# Shaping a helical minibinder against archease

A tyrosine in a loop is the only aromatic residue at this site on protein archease, among a mix of aliphatic, polar and charged side chains. The binder is a 78-residue miniprotein. All structures and binding effects here come from computation rather than measurement.

Target sequence: MFETFEHKADIGVRGIGKTIEEAFEEAAKAMFSIMFDINCIEKKEKVTLKCNGDDLEMLLVEWLNTLLAEADLRGLAFSEFRAKIEQNSLKGEAYGEKLNVKKHKAKTEVKAATYSNLKVYEDNGRWIAECIVDV

Starting binder: DDDIVRRAIRLFYELVRALREVGLDEREAFRILERVYYELFDIIAEHGDPRYLRLFFRIYRRNYNQLRYYYRRLRRKQ

In silico complex, binder last:
Amino acid sequence: MFETFEHKADIGVRGIGKTIEEAFEEAAKAMFSIMFDINCIEKKEKVTLKCNGDDLEMLLVEWLNTLLAEADLRGLAFSEFRAKIEQNSLKGEAYGEKLNVKKHKAKTEVKAATYSNLKVYEDNGRWIAECIVDV
Amino acid sequence: DDDIVRRAIRLFYELVRALREVGLDEREAFRILERVYYELFDIIAEHGDPRYLRLFFRIYRRNYNQLRYYYRRLRRKQ
């Protein structure tokens, strides 16, 4: 007997902060928390990066995907993030350590940040940055 | 050489960003993505630790999906 079945549900990440930078930082933290227990990732190394987008929403997707790229390139897991945004350009920092699957309690791999439910907006004195990530 | 491998992978990520900015049609964009992947694969295979080939394949799949989702969003807007 053979069968196939649907296997995956996408996950939303949402960052909330007093500034747009905080919202982007918290969205990154949300994304890495899907993959790891970020409380178990020590901040031993700093990585700097830069990304651009046509608007703030595209910039969010570039931010999240650039972080995945930098983690892959360096073999690191990140737990804390800094962003400085001017217009549609972002200068970022990510903090973490060499990836250790057991120590960091690796969970679900994030394949990509997507353009689904992509929103960056201010509401009641807070900035919100959100999108769906593909797992 | 880890530096060469890192530079090749970074170039690949920059390519994907550029493909979205240029505004190519979907078929053309994926043709270029695949072509550049194979060229950089050869560079990584020649100059780097073979373990990086598995990493680079995963990176290719990640960027393939990102580009696919980008074009899907463009069609949905129409």
């Amino acid at each position: 007997m053979f069968e196939t079945f649907e296997h995956k549900a996408d996950i939303g990440v949402r960052g909330i902060g007093k500034t747009i930078e905080e919202a982007f930082e918290e969205a990154a933290k949300a994304m890495f928390s899907i993959m790891f227990d970020i409380n178990c990732i020590e901040k031993k190394e700093k990585v700097t990066l830069k990304c651009n987008g046509d608007d703030l929403e595209m910039l969010l997707v570039e931010w999240l995907n650039t972080l995945l790229a930098e983690a892959d390139l360096r073999g690191l897991a990140f737990s804390e993030f800094r962003a400085k945004i001017e217009q549609n350009s972002l200068k970022g920092e990510a903090y973490g350590e060499k990836l250790n699957v057991k120590k960091h309690k690796a969970k679900t791999e994030v394949k990509a940040a997507t353009y689904s439910n992509l929103k960056v907006y201010e509401d009641n004195g807070r900035w919100i940055a959100e999108c769906i990530v593909d797992v | 050489d880890d530096d060469i491998v890192r530079r090749a992978i970074r170039l690949f990520y920059e390519l994907v960003r550029a493909l979205r900015e240029v505004g190519l049609d979907e078929r053309e964009a994926f043709r270029i993505l695949e072509r550049v992947y194979y060229e950089l694969f050869d560079i990584i295979a020649e100059h780097g630790d073979p373990r990086y080939l598995r990493l680079f394949f995963r990176i290719y799949r990640r960027n393939y999906n990102q580009l696919r989702y980008y074009y899907r969003r463009l069609r949905r807007k129409q």

Each step makes one or more swaps in the template, meaning the best design so far. The starting binder has no reliably predicted position on the target.

## Step 1: Q66I/R73Y

With Q66I/R73Y, the modelled interaction gets stronger, and this becomes the template. Helix 3 now settles onto the target, with I66 against target N65 and A112, and Y73 against target M58 and Y115. Trading flexible polar side chains for more hydrophobic ones probably suits this patch, though neither swap can be credited alone.

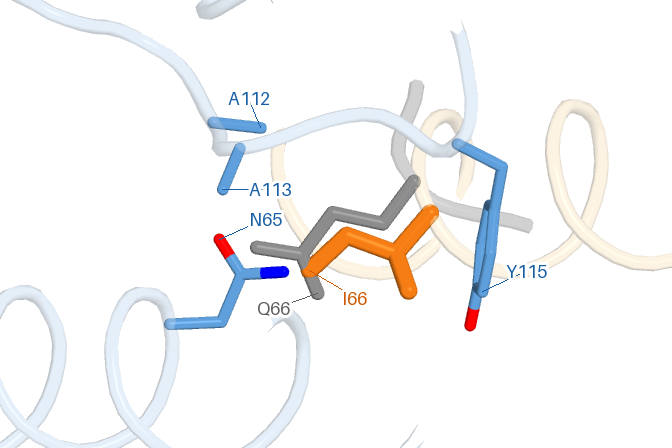
Q66I, with the old side chain gray, the new one orange, and target N65, A112, A113 and Y115 blue. The close-ups each come from a single predicted structure, whose polar contacts are dashed; the text goes by what most predictions agree on, which may be fewer bonds.

## Step 2: Y70L

Y70L is predicted to bind much worse. Binder Y70, in helix 3, rests against target M58 and Y115, and with leucine the binder has no dependable placement. The shorter side chain may not replace a flat ring against methionine and tyrosine.

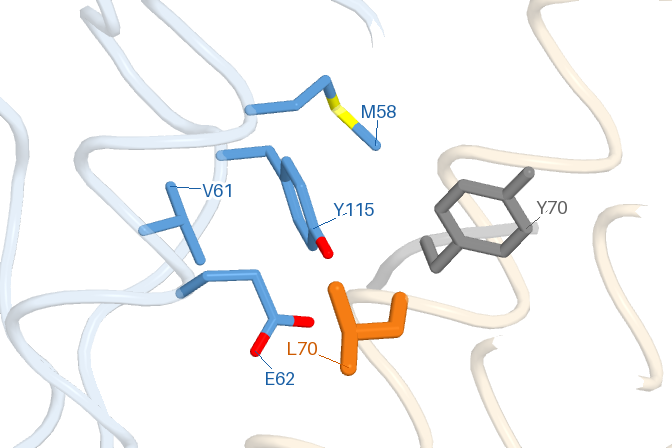
Y70L overlaid on the template's pose, near target M58 and Y115.

## Step 3: I9R/R76H

Predicted binding is far weaker with I9R/R76H, and the docking becomes uncertain. In the template, I9 of helix 1 touches target L73, while R76 of helix 3 has no lasting partner. A charge beside leucine is the likelier problem, but this step cannot separate the swaps.

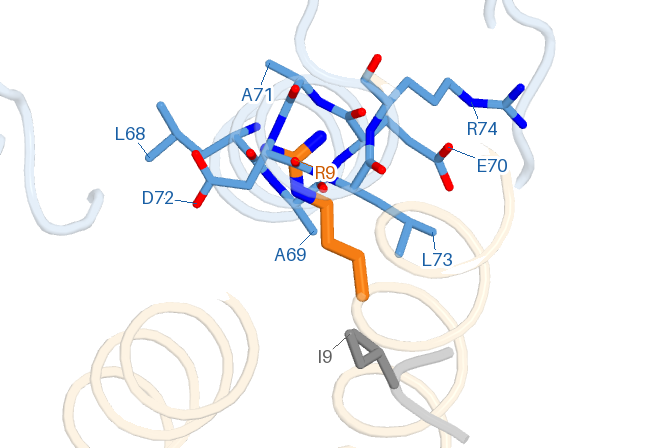
I9R overlaid on the template's pose, beside target L68 through R74.

## Step 4: R62Y

R62Y is computed to be strongly unfavorable. Binder R62, in helix 3, forms a salt bridge with target D72, lies along target K111 and hydrogen-bonds to its backbone. Tyrosine cannot supply the charge, which may be why no clear binding mode remains.

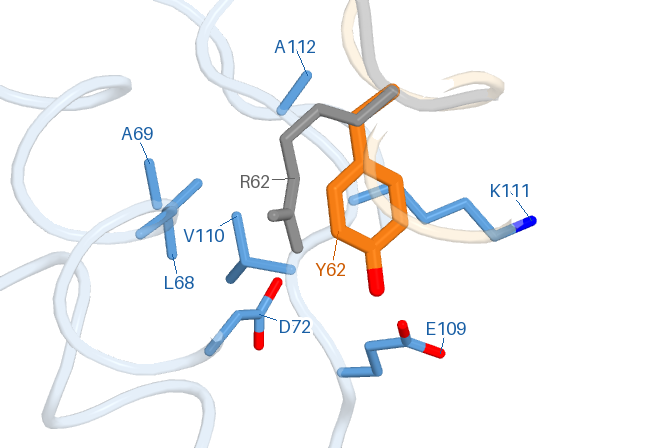
R62Y overlaid on the template's pose, near target D72 and K111.

## Step 5: Y13F

The Y13F variant is expected to be a weaker binder. Y13, in binder helix 1, sits on target A69, and removing its hydroxyl leaves the placement unsure. That packing contact alone does not explain the loss.

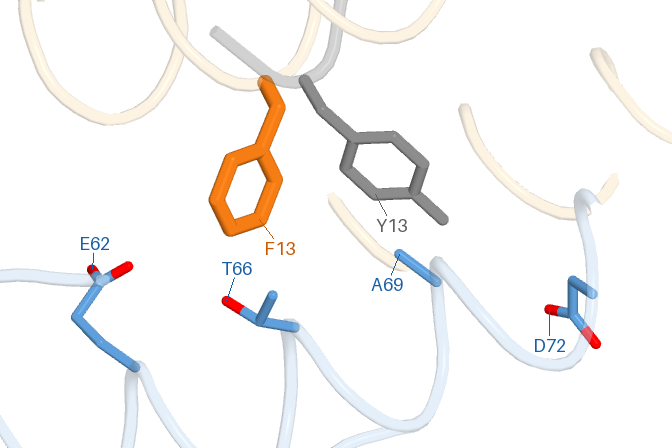
Y13F with target E62, T66, A69 and D72.

## Step 6: R6L/V22A/Y70F

The modelled interaction gets much weaker with R6L/V22A/Y70F, and no convincing complex emerges. In template helix 1, R6 only grazes target L73 and V22 has no regular contact. Suspicion falls on binder Y70, which engages target M58 and Y115, though three simultaneous swaps leave that open.

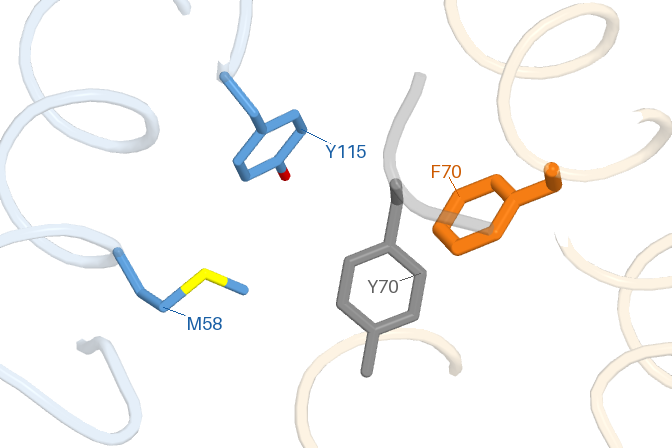
Y70F overlaid on the template's pose, with target M58 and Y115.

## Step 7: Y70F

Y70F alone is predicted to bind worse. Phenylalanine keeps the ring that meets target M58 and Y115, yet the pose becomes unreliable. The hydroxyl seems to matter, although no hydrogen bond to the target accounts for it.

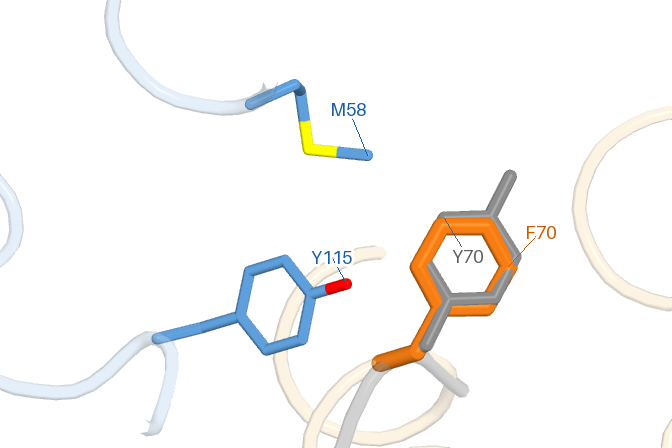
Y70F beside target M58 and Y115.

## Step 8: Y13H

Y13H makes predicted binding weaker. Histidine still touches target A69, while binder I59 gains contact with target D72 and binder R62 with target L68. The smaller, more polar ring may fit less well, and added contacts need not mean a better design.

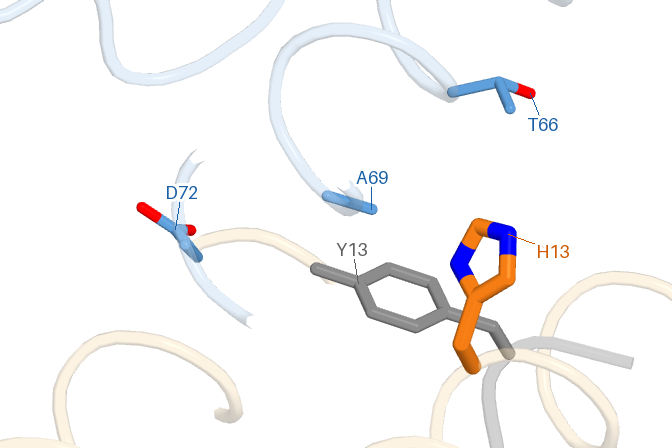
Y13H with target T66, A69 and D72.

## Step 9: V5A/R58K/Y69W

V5A/R58K/Y69W is computed to be favorable and is carried forward. In helix 3, Y69 lies against target T114 and Y115 and hydrogen-bonds to target D134. W69 gives up that bond but spreads across target A112, T114, Y115 and D134, and binder Y73 now reaches target L118.

On the same helix, K58 keeps arginine's salt bridge to target E109 but drops the one to D72. Binder R17 loses its bridge to target E62, and position 5 in helix 1 stays out of steady contact. The broad indole plausibly outweighs these losses, but its effect is not isolated.

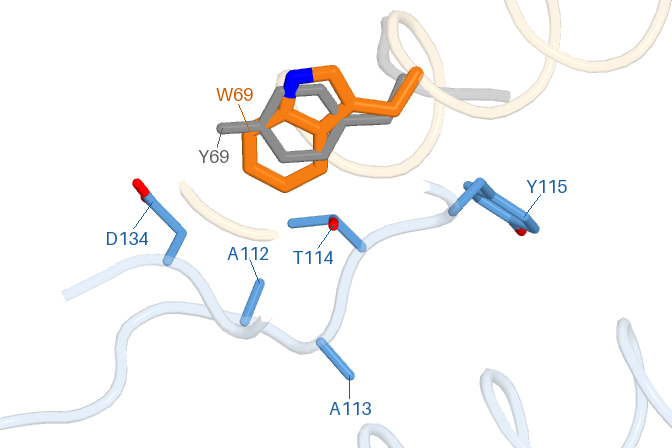
Y69W with target A112, T114, Y115 and D134.

## Step 10: L55V/I66K/L74V

L55V/I66K/L74V is expected to give a far weaker binder. In template helix 3, L55 meets target D72, I66 covers target N65 and A112, and L74 brushes target M58. The variant cannot be placed reliably. Burying lysine near alanine could be costly, as could shortening either leucine.

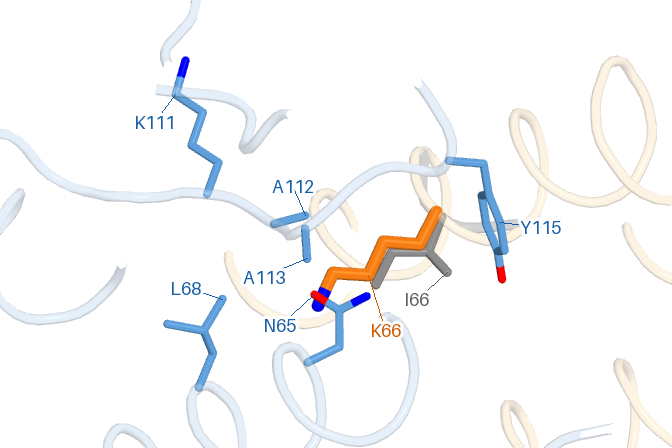
I66K overlaid on the template's pose, near target N65 and A112.

## Step 11: Y70I

With Y70I, predicted binding is much weaker. The packing against target M58 and Y115 gives way to an undefined pose. As with leucine, hydrophobicity alone appears insufficient here.

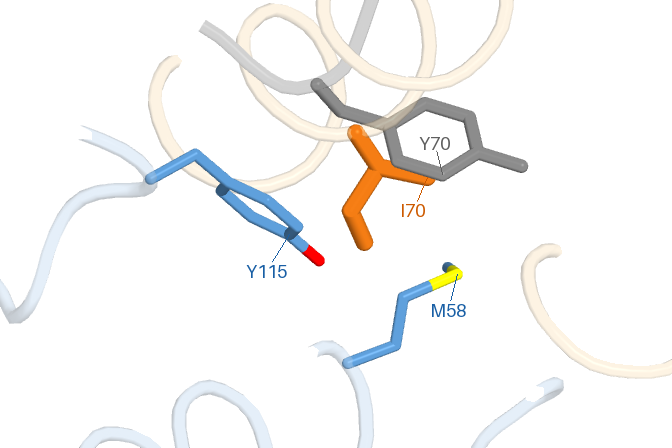
Y70I beside target M58 and Y115.

## Step 12: R6L

R6L is predicted to bind better and joins the template. Both side chains only skim target L73, so the contacts offer little explanation, though leucine may be the more compatible neighbor. The same swap was part of step 6, a reminder that a losing combination can contain a useful change.

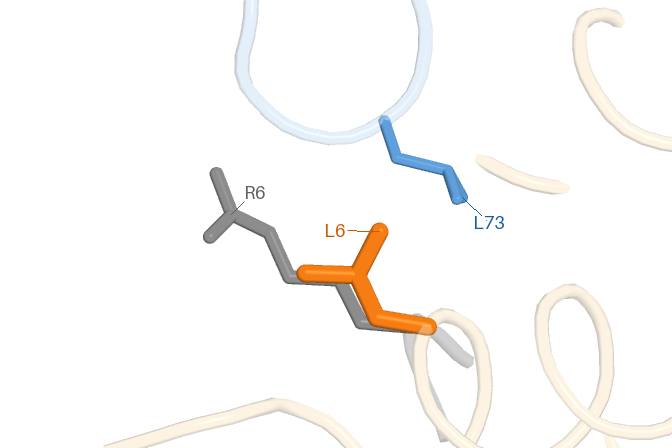
R6L near target L73.

## Step 13: Y13L/W69R

The modelled interaction gets weaker with Y13L/W69R. Binder L13 keeps target A69 but loses L73, which Y13 touches in this template. Binder R69 retains target T114 and gains a salt bridge to D134, but loses Y115, while binder Y73 leaves target L118.

New contacts from binder L55 and I59 to target L73, and binder K58 to target D72, do not make up the difference. Aromatic coverage may be worth more than the added charge pair.

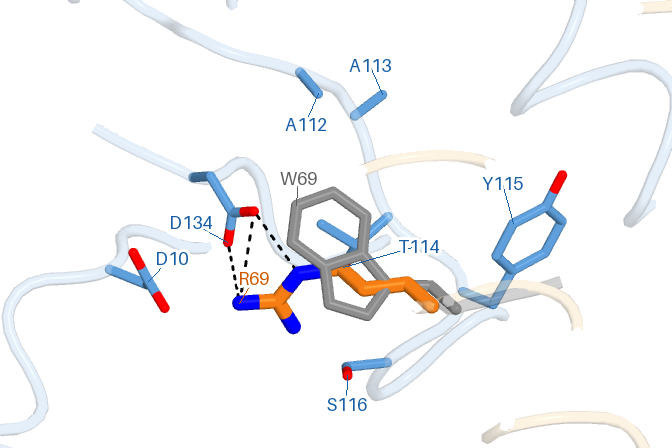
W69R with target T114, Y115 and D134.

## Step 14: I9R

On its own, I9R is computed to be highly unfavorable. The hydrophobic partner of target L73 becomes long and charged, and the binder loses its defined position. This supports the suspicion from step 3 that the spot needs a nonpolar side chain.

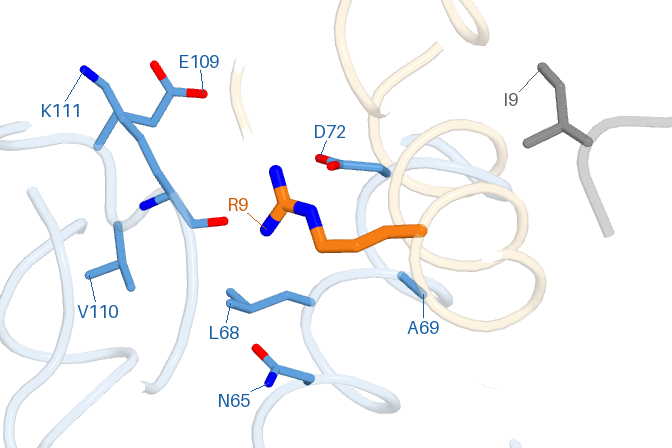
I9R overlaid on the template's pose, near target L68, A69 and D72.

## Step 15: R17E/R20N

R17E/R20N is predicted to bind far worse. In template helix 1, R20 forms a salt bridge with target E62, and R17 lightly touches the same glutamate. Removing both positive charges and adding a negative one probably turns attraction into repulsion, and no trustworthy pose survives.

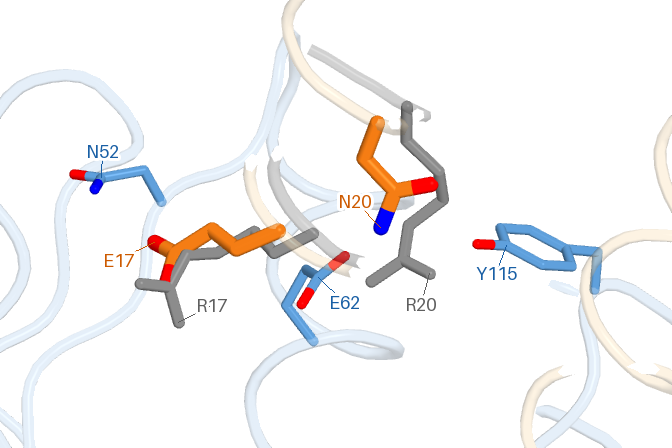
R17E and R20N overlaid on the template's pose, with target N52, E62 and Y115.

## Step 16: D3E

With D3E, the modelled interaction gets much stronger, and the swap is kept. Neither acid at this helix 1 position holds a target contact. Elsewhere, binder Y13 gains a hydrogen bond to target T66, binder R17 gains one to the backbone of target K50, and binder K58 leans on target D72. Packing is lost between Y13 and target L73, and between binder R62 and target K111.

Glutamate generally favors helices more than aspartate and might adjust how helix 1 sits, but no direct contact explains the gain.

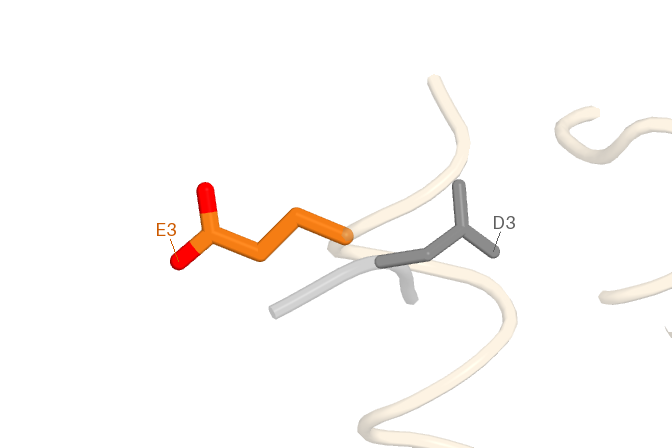
D3E, with no target residue close enough to draw.

## Step 17: L19I/Y70F

Predicted binding is far weaker for L19I/Y70F. Position 19 in helix 1 has no steady target contact before or after, and binder F70 still meets target M58 and Y115. The contacts leave this drop unexplained.

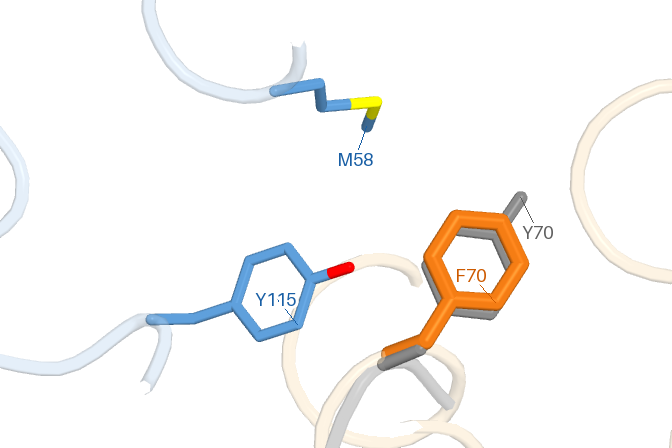
Y70F with target M58 and Y115.

## Step 18: Y70F

Y70F alone on this template is expected to be a much weaker binder. The fit against target M58 and Y115 is no longer reliably predicted, so removing the hydroxyl is enough for a large loss without L19I.

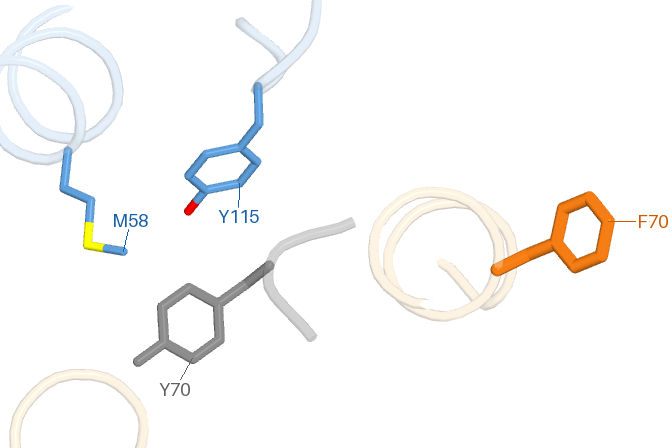
Y70F overlaid on the template's pose, beside target M58 and Y115.

## Step 19: Y13F/L19I

Y13F/L19I leaves predicted binding about unchanged, and the template stays. Binder F13 replaces the hydrogen bond to target T66 with packing and keeps target A69. Binder I19 has no lasting contact, while binder E21 gains a hydrogen bond to target N52. Set against step 5, this suggests that the value of the Y13 hydroxyl depends on the surrounding sequence.

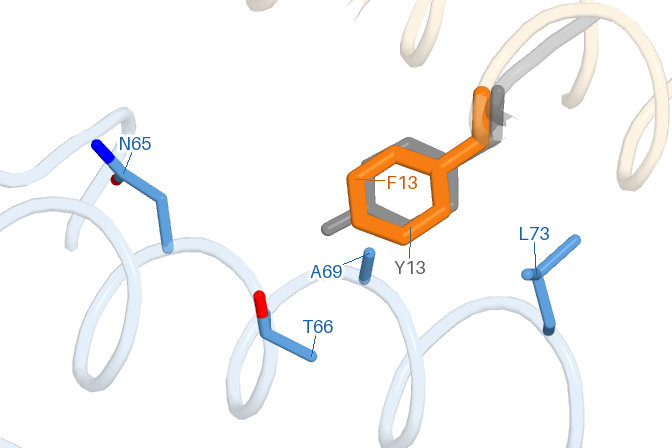
Y13F with target N65, T66, A69 and L73.

## What archease wants from a binder

The best design comes from step 16. It carries D3E/V5A/R6L/R58K/Q66I/Y69W/R73Y and is predicted to bind far better than the start.

Final binder: DDEIALRAIRLFYELVRALREVGLDEREAFRILERVYYELFDIIAEHGDPRYLRLFFKIYRRNYNILRWYYRYLRRKQ

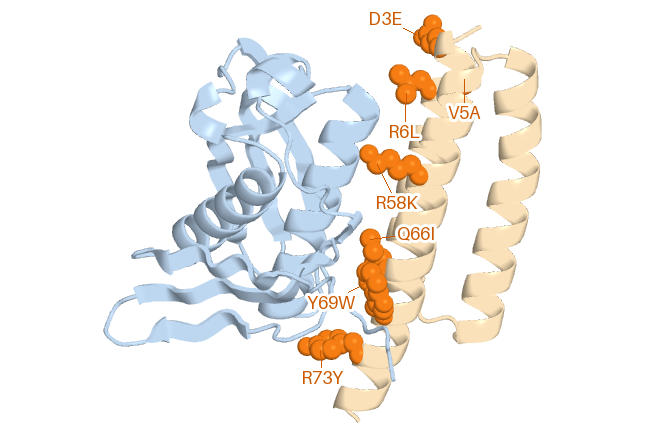
The final complex, with the target pale blue, the binder pale orange and side chains changed from the start as orange spheres.

The predictions favor an aromatic cluster on helix 3, with binder W69, Y70 and Y73 around target Y115 and the two tyrosines also covering target M58. Position 70 prefers tyrosine over phenylalanine, leucine and isoleucine. Nearby, nonpolar binder I66 suits target N65 and A112. On helix 1, the models favor hydrophobic I9 against target L73 and a six-membered aromatic ring at position 13 over target T66 and A69, with tyrosine the safer choice.

Positive side chains are favored opposite the target's acids: binder R62 with D72, K58 with D72 and E109, and R20 with E62. Binder R10 and K77 also bridge to target E70 and D55, respectively, though neither is tested.

The predictions argue against a positive charge at binder position 9 and against trading R62 for tyrosine. Less certainly, because the swaps come in groups, they disfavor positive charges at 66 and 69 and stripping the arginines at 17 and 20. They also favor E3 and L6, so positions with little or no target contact deserve a look.